A phenylalanine stood out on the target, an HPt domain-containing protein from Roseburia. It sat in a helix, right beside a loop methionine, on a hydrophobic surface bordered by lysines and an arginine.

Here was the target: MDENALRAAGIDYDAALARFMGKQAIYEKYLRKLPEDAHMDAAWAALEQQDEAELLEQVHAIKGLTGTLGITGLFEQSAAIVALLRAGTREELQEKMTSLKQEWDRVCETIRQA

And here was the starting design, a 63-residue minibinder: SEMLRKLKSFLSGTFFKLAYARFEVADSPDGDSGEGKAAMDIISKAMAPVQKMVKEVEEELAQ

Backbone model:
Amino acid sequence: MDENALRAAGIDYDAALARFMGKQAIYEKYLRKLPEDAHMDAAWAALEQQDEAELLEQVHAIKGLTGTLGITGLFEQSAAIVALLRAGTREELQEKMTSLKQEWDRVCETIRQA
Amino acid sequence: SEMLRKLKSFLSGTFFKLAYARFEVADSPDGDSGEGKAAMDIISKAMAPVQKMVKEVEEELAQ
Repeated sequence: MDENALRAAGIDYDAALARFMGKQAIYEKYLRKLPEDAHMDAAWAALEQQDEAELLEQVHAIKGLTGTLGITGLFEQSAAIVALLRAGTREELQEKMTSLKQEWDRVCETIRQA
Repeated sequence: SEMLRKLKSFLSGTFFKLAYARFEVADSPDGDSGEGKAAMDIISKAMAPVQKMVKEVEEELAQ
């Protein structure tokens, strides 16, 4: 993969690769699966249905997945949404979910092209 | 062989799940504690033999 393009997109490639014990082929396999991952669509559907328990479950999965893969922007945004939902507040939830979706799509496009 | 490709896929998935578990420990409130660091070390020690198994399957597939 084009590591410079991944880093420019905000993927902490070196930290993630260290987490994968330097096994680049396995790390990149799971990084390449992100565009096929269903969690973002499931989170968006839960938001539209106002199913906050399902929304929390899906965004928490996005946080764990993107944190593991070193996708720092997605990890931070999803972590903020998880914290917001756990606190029982909904301030700016739609705006934060929209931002998360836009970043998800941008990162997936970078991964497809890298 | 399809059997070996399925085994490779399963073992690669196991390796990913261990990396995920290690990240979850590191991100937890107790991740920087002595127990959190010990848990991550246990997980990391399990990852090495799983990766070795993946390499062995890859070598067999290259025949």

That phenylalanine was the target's Phe20. The binder laid its first helix across the site, while its second helix reached the target's loop residues Met21 and Lys23. Each round mutated the best design so far, the incumbent, and was judged against it. All the structures and binding effects came from computation, and none from measurement.

## Round 1: Ser12Glu

Ser12, on the binder's first helix, only grazed the target's Ile26, Lys29 and Tyr30. What Ser12Glu did, basically, was boost predicted binding by a large margin. The glutamate lay against Ile26 and formed a salt bridge with Lys29, so it probably supplied both the reach and the charge that serine lacked. This became the incumbent.

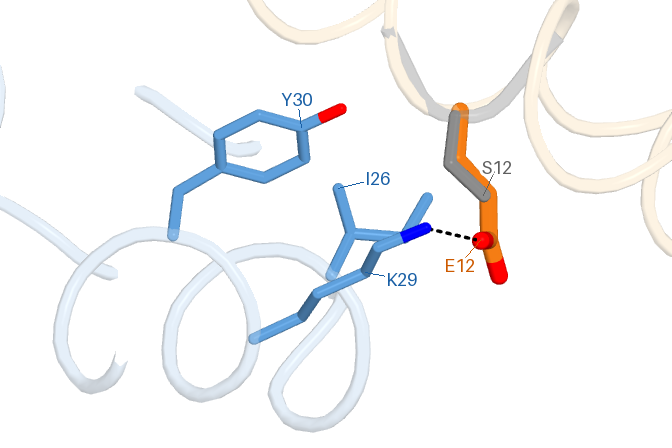
Ser12Glu, with the old side chain in gray, the new one in orange, and the target's Ile26, Lys29 and Tyr30 in blue. In every panel, a dashed line is a polar contact in that particular model; the text follows the consensus of the predictions, so the two can differ.

## Round 2: Ser9Asn and Glu12Trp

Next we looked at Glu12Trp, replacing that salt-bridging glutamate, together with Ser9Asn, at a first-helix serine that brushed the target's Lys29 and Tyr30. Predicted call: greatly reduced binding. The binder could not be placed reliably, leaving no new contacts to read. Trading a charge pair for a bulky ring was a plausible cause, though Asn9 may have contributed.

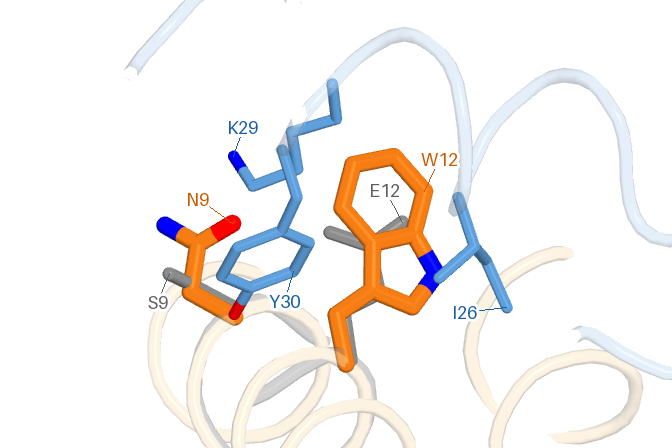
Glu12Trp and Ser9Asn beside the target's Ile26, Lys29 and Tyr30.

## Round 3: Phe15Tyr and Glu24Tyr

On the first helix, the binder's Phe15 nestled among the target's Phe20, Met21, Lys23 and Ile26, while Glu24 hardly reached the target's His60 and Gly64. Under Phe15Tyr and Glu24Tyr, modelled affinity moved sharply downward. Tyr15 hydrogen-bonded to the backbone of Phe20 but lost Met21, and Tyr24 found no lasting partner. The added hydroxyl may have shifted the ring at 15 out of a snug fit, but neither mutation was tested alone.

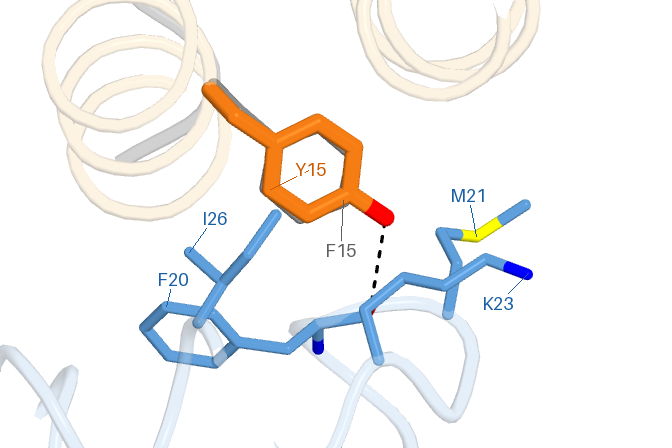
Phe15Tyr among the target's Phe20, Met21, Lys23 and Ile26.

## Round 4: Tyr20Leu

The binder's Tyr20, also on the first helix, rested on the target's Gly64, Leu65 and Thr68. What Tyr20Leu did was leave predicted binding about where it was. Leucine kept only the contact with Gly64, which suggested that the ring's wider footprint added little. The incumbent kept its tyrosine.

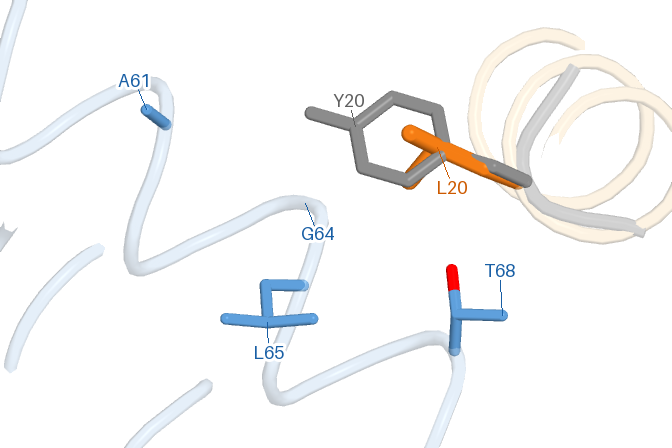
Tyr20Leu facing the target's Ala61, Gly64, Leu65 and Thr68.

## Round 5: Phe23Ile and Glu24Met

Then came Phe23Ile, at a first-helix ring spanning the target's Arg19, Gly67, Thr68 and Phe75, with Glu24Met at its loosely engaged neighbor. The prediction: much weaker binding. Ile23 held Arg19 and Gly67 but lost Thr68 and Phe75, while Met24 settled against the target's His60 and Gly64. Contacts shifted elsewhere too, with the binder's Asp27 also leaving Phe75. A short, branched side chain probably could not cover the ring's surface, although the methionine's share was unknown.

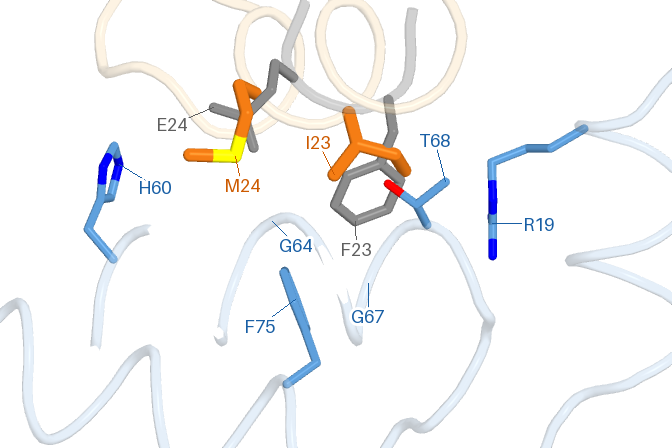
Phe23Ile and Glu24Met with the target's Arg19, His60, Gly64, Gly67, Thr68 and Phe75.

## Round 6: Ala48Arg and Gln51Leu

Over on the binder's second helix, Ala48 just skimmed the target's Met21, and Gln51 leaned on the target's Lys23. Under Ala48Arg and Gln51Leu, computed affinity moved upward. Arg48 now lay against Met21 and Leu51 stayed on Lys23, although the binder's Phe15 lost Lys23 and its Ala19 lost the target's Phe20. Remember that arginine and lysine have long hydrocarbon stems, so either mutation could have improved nonpolar packing at this loop. Both were carried forward.

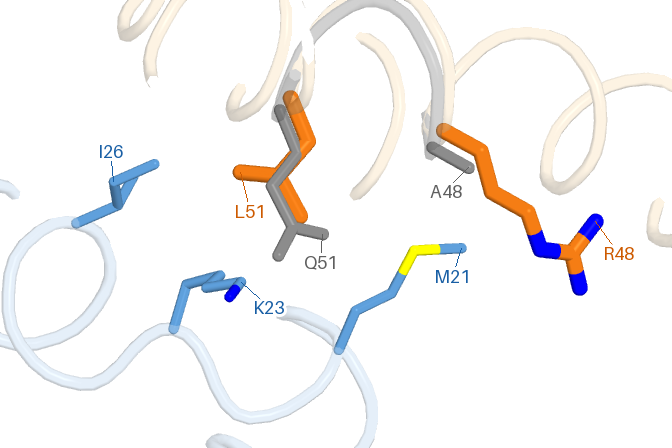
Gln51Leu and Ala48Arg near the target's Met21, Lys23 and Ile26.

## Round 7: Tyr20Leu and Met47Gln

Tyr20Leu again replaced the ring over the target's Gly64, Leu65 and Thr68, now with Met47Gln at a second-helix residue touching the target's Met21. What the pair did, basically, was leave expected binding as it was. Leu20 touched Thr68, Gln47 still met Met21, and the binder's Glu24 gained a hydrogen bond to the target's His60. Both positions seemed fairly tolerant, and the incumbent stayed.

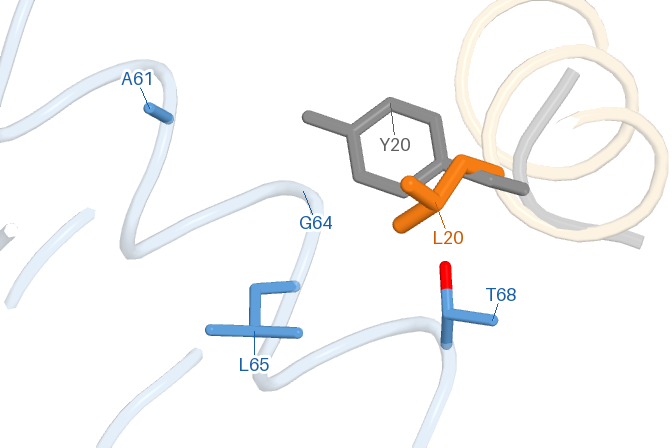
Tyr20Leu alongside the target's Ala61, Gly64, Leu65 and Thr68.

## Round 8: Tyr20Thr and Asp27Gln

Here we looked at Tyr20Thr, at that same ring, with Asp27Gln. The binder's Asp27, on the first helix, had a salt bridge to the target's Lys63 and touched its Phe75. Predicted call: little change, so neither was kept. Thr20 contacted the target's Gly64 and hydrogen-bonded to its Thr68, while Gln27 retained Phe75 without the bridge. Either that bridge was worth little, or the new contacts made up for it.

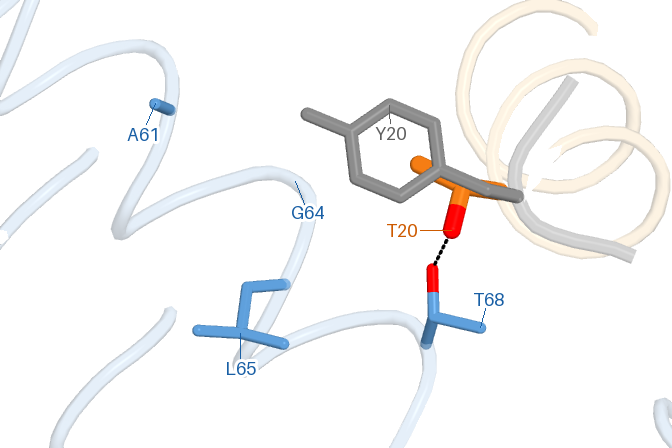
Tyr20Thr opposite the target's Ala61, Gly64, Leu65 and Thr68.

## Round 9: Asp27Tyr and Leu51Glu

Asp27Tyr replaced the same bridging aspartate, and Leu51Glu replaced the leucine resting on the target's Lys23. Under these mutations, predicted affinity fell steeply. Yet Glu51 made a salt bridge with Lys23, while Tyr27 kept the target's Phe75 and lost its Lys63. Losing Lys63 had been tolerated a round earlier, so suspicion fell on tyrosine's bulk or the cost of stripping water from a charge at 51. The contacts alone did not explain the drop.

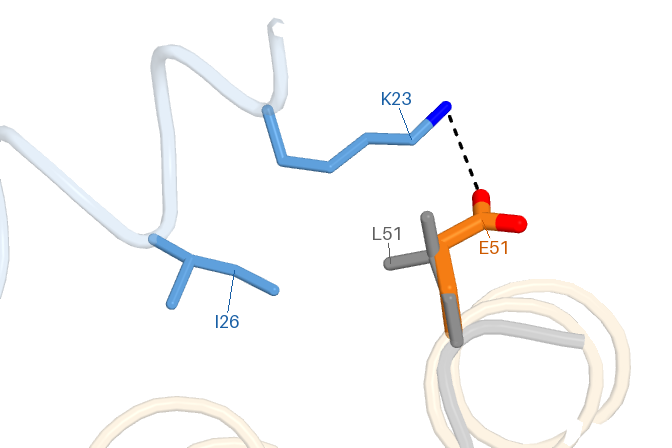
Leu51Glu beside the target's Lys23 and Ile26.

## Round 10: Phe23Ser

This time the binder's Phe23, the ring across the target's Arg19, Gly67, Thr68 and Phe75, changed alone. What Phe23Ser did was cut predicted binding severely. No trustworthy bound arrangement emerged, but the loss belonged to this one position. A small polar side chain presumably left that broad patch uncovered.

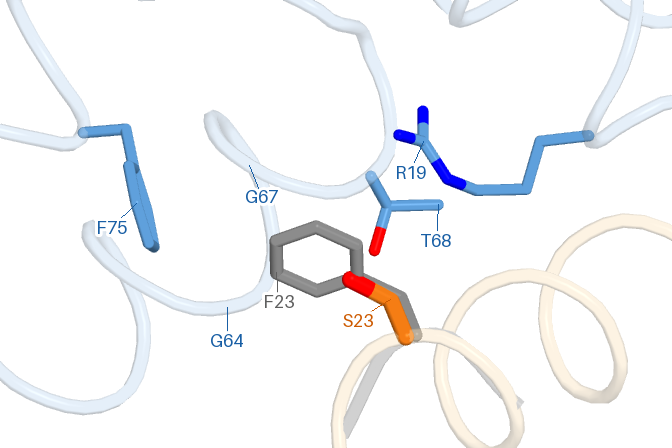
Phe23Ser, laid onto the earlier design's pose, with the target's Arg19, Gly64, Gly67, Thr68 and Phe75.

## Round 11: Phe16Asp and Leu51Gln

We turned to Phe16Asp, at a first-helix ring seated against the target's Phe20, Tyr30 and Leu65, with Leu51Gln restoring glutamine beside the target's Lys23. The computed verdict: far weaker binding. The complex was too uncertain to inspect. Since earlier designs had docked with Gln51, the likelier culprit was a carboxylate in a hydrophobic pocket.

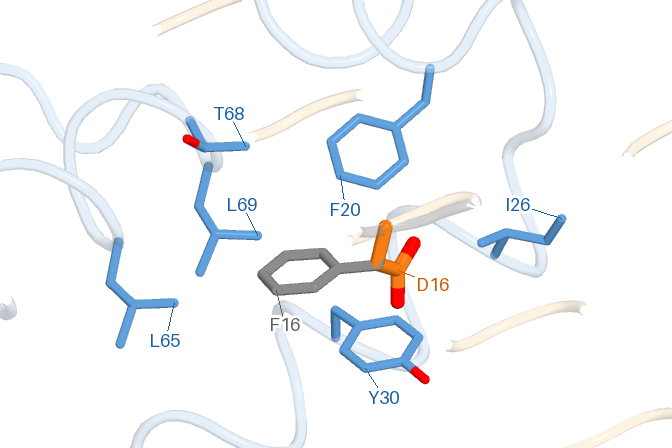
Phe16Asp, overlaid on the earlier design's pose, among the target's Phe20, Ile26, Tyr30, Leu65, Thr68 and Leu69.

## Round 12: Tyr20Gly and Leu51Asp

Tyr20Gly removed the side chain over the target's Gly64, Leu65 and Thr68, and Leu51Asp changed the residue on its Lys23. Under this pair, modelled affinity moved downward. Gly20 scarcely reached Thr68, and Asp51 formed a salt bridge with Lys23, so once again that bridge accompanied a loss. Glycine also gave up packing and may have loosened the helix, so either mutation could have been responsible.

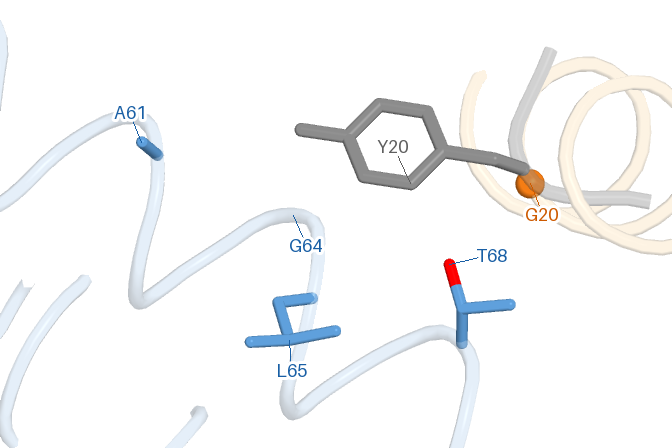
Tyr20Gly with the target's Ala61, Gly64, Leu65 and Thr68.

## Round 13: Tyr20Asn and Phe23Gln

Amides replaced the binder's Tyr20 and Phe23, neighboring rings that both touched the target's Thr68. What Tyr20Asn and Phe23Gln did, basically, was reduce expected binding. Asn20 hydrogen-bonded to Thr68 and Gln23 to the target's Arg19, but position 23 lost the target's Gly67 and Phe75, and the binder's Asp27 lost its salt bridge. The hydrogen bonds apparently did not repay what was given up.

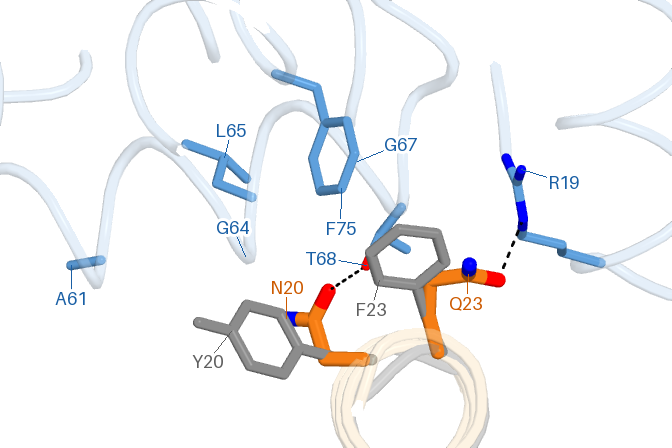
Phe23Gln and Tyr20Asn with target residues including Arg19, Gly67, Thr68 and Phe75.

## Round 14: Phe16Trp and Leu51Tyr

We then looked at Phe16Trp, enlarging the ring against the target's Phe20, Tyr30 and Leu65, and Leu51Tyr, enlarging the residue on its Lys23. Predicted call: reduced binding. Both kept their partners, with Trp16 adding the target's Thr68 and Leu69, and Tyr51 its Ile26. However, the binder's Ser9 lost a hydrogen bond to the target's Lys29, and the binder's Tyr20 slipped off Leu65. The extra bulk may have nudged the first helix out of place.

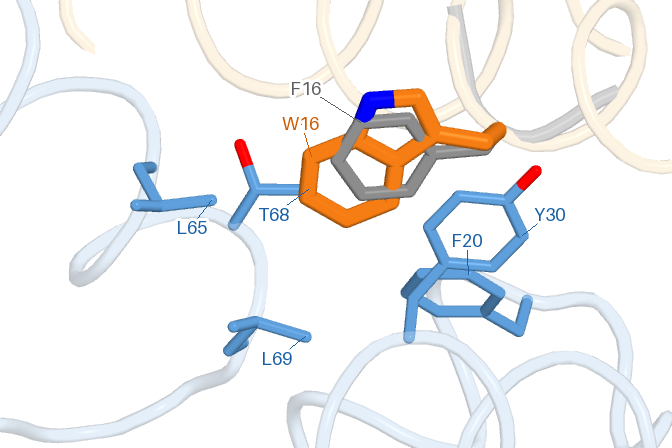
Phe16Trp amid the target's Phe20, Tyr30, Leu65, Thr68 and Leu69.

## Round 15: Tyr20Leu and Lys55Asn

Tyr20Leu, at the ring over the target's Gly64, Leu65 and Thr68, came with Lys55Asn, at a second-helix lysine near the target's Lys23. Under these two, predicted affinity moved upward. Leu20 touched just Gly64, and Asn55 hydrogen-bonded to Lys23. The binder's Glu58 also gained a salt bridge to Lys23, and its Val54 met the target's Ile26. Because Tyr20Leu had been neutral on an earlier incumbent, relief of the repulsion between lysines was the likelier explanation. Both mutations entered the incumbent.

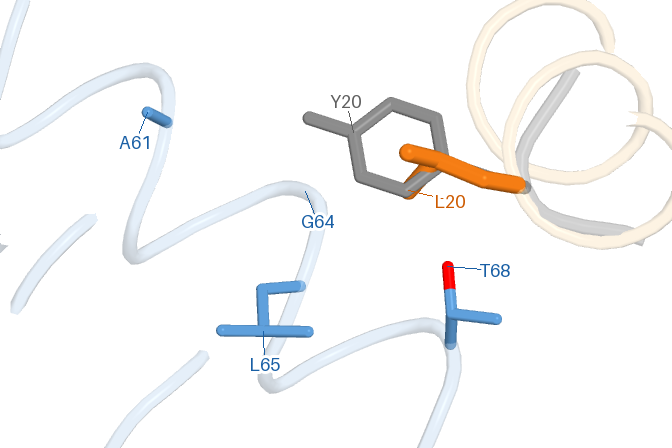
Tyr20Leu next to the target's Ala61, Gly64, Leu65 and Thr68.

## Round 16: Phe16Ser

The binder's Phe16, still against the target's Phe20, Tyr30 and Leu65, now changed by itself. What Phe16Ser did was weaken computed binding. Serine retained only Tyr30, probably leaving a hydrophobic hollow unfilled.

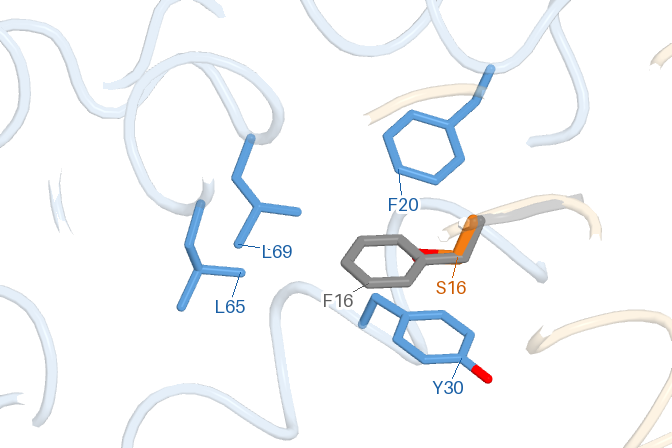
Phe16Ser with the target's Phe20, Tyr30, Leu65 and Leu69.

## Round 17: Glu12Ala and Leu20Asp

We looked at Glu12Ala, where glutamate engaged the target's Ile26 and Lys29, with Leu20Asp, where leucine sat on its Gly64. The prediction: greatly reduced binding. The variant had no dependable placement on the target. Removing the salt bridge and pressing a charge against a largely nonpolar surface could each have hurt.

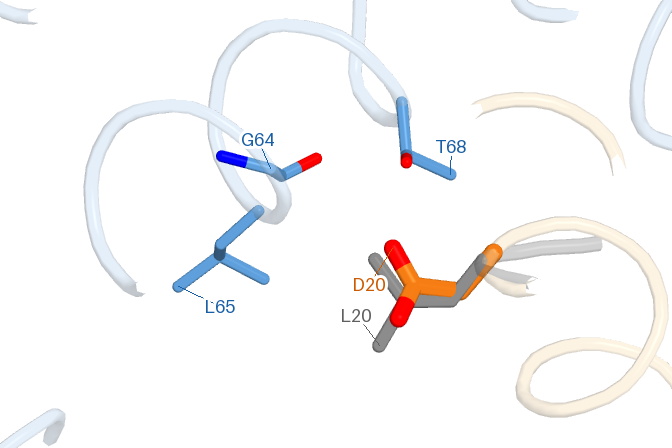
Leu20Asp, superimposed on the earlier design's pose, by the target's Gly64, Leu65 and Thr68.

## What the predictions favored

The best design was the one from round 15, carrying Ser12Glu, Tyr20Leu, Ala48Arg, Gln51Leu and Lys55Asn. It was predicted to bind far better than the start, and its interface was modelled with confidence.

Its sequence was: SEMLRKLKSFLEGTFFKLALARFEVADSPDGDSGEGKAAMDIISKAMRPVLKMVNEVEEELAQ

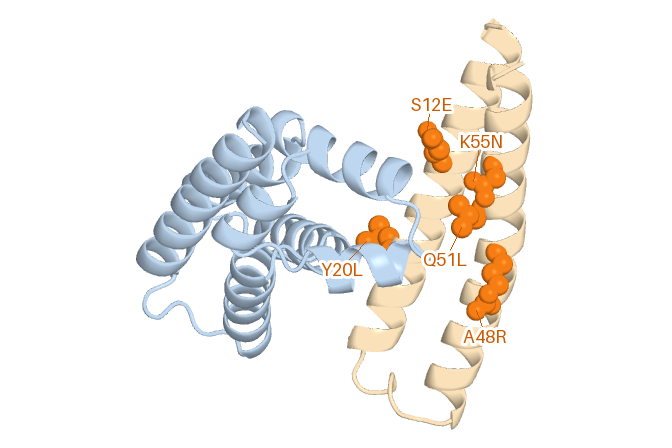
The whole final complex, with the target in pale blue, the binder in pale orange, and side chains that differ from the start as orange spheres.

So what did this target want? On the binder's first helix, the predictions favored phenylalanines at 15 and 16 around the target's Phe20, and another at 23 reaching from the target's Arg19 to its Phe75. Single mutations supported 16 and 23, whereas the case for 15 rested on a paired change. They also favored glutamate at 12, within reach of the target's Lys29. Binder position 20 accepted tyrosine, leucine or threonine, though variants with glycine, asparagine or aspartate there, each alongside another mutation, fared worse.

On the second helix, the predictions favored Arg48 and Leu51 together against the target's Met21 and Lys23, and a neutral hydrogen-bonding residue at 55, with the binder's Glu58 pairing with that lysine. The things to avoid were shrinking the rings at 16 and 23 and, less certainly, enlarging those at 15 and 16, putting acids at 16, 20 or 51, or leaving a positive charge at 55. A new salt bridge or hydrogen bond was no guarantee of better predicted binding, especially when it came at the price of hydrophobic fit.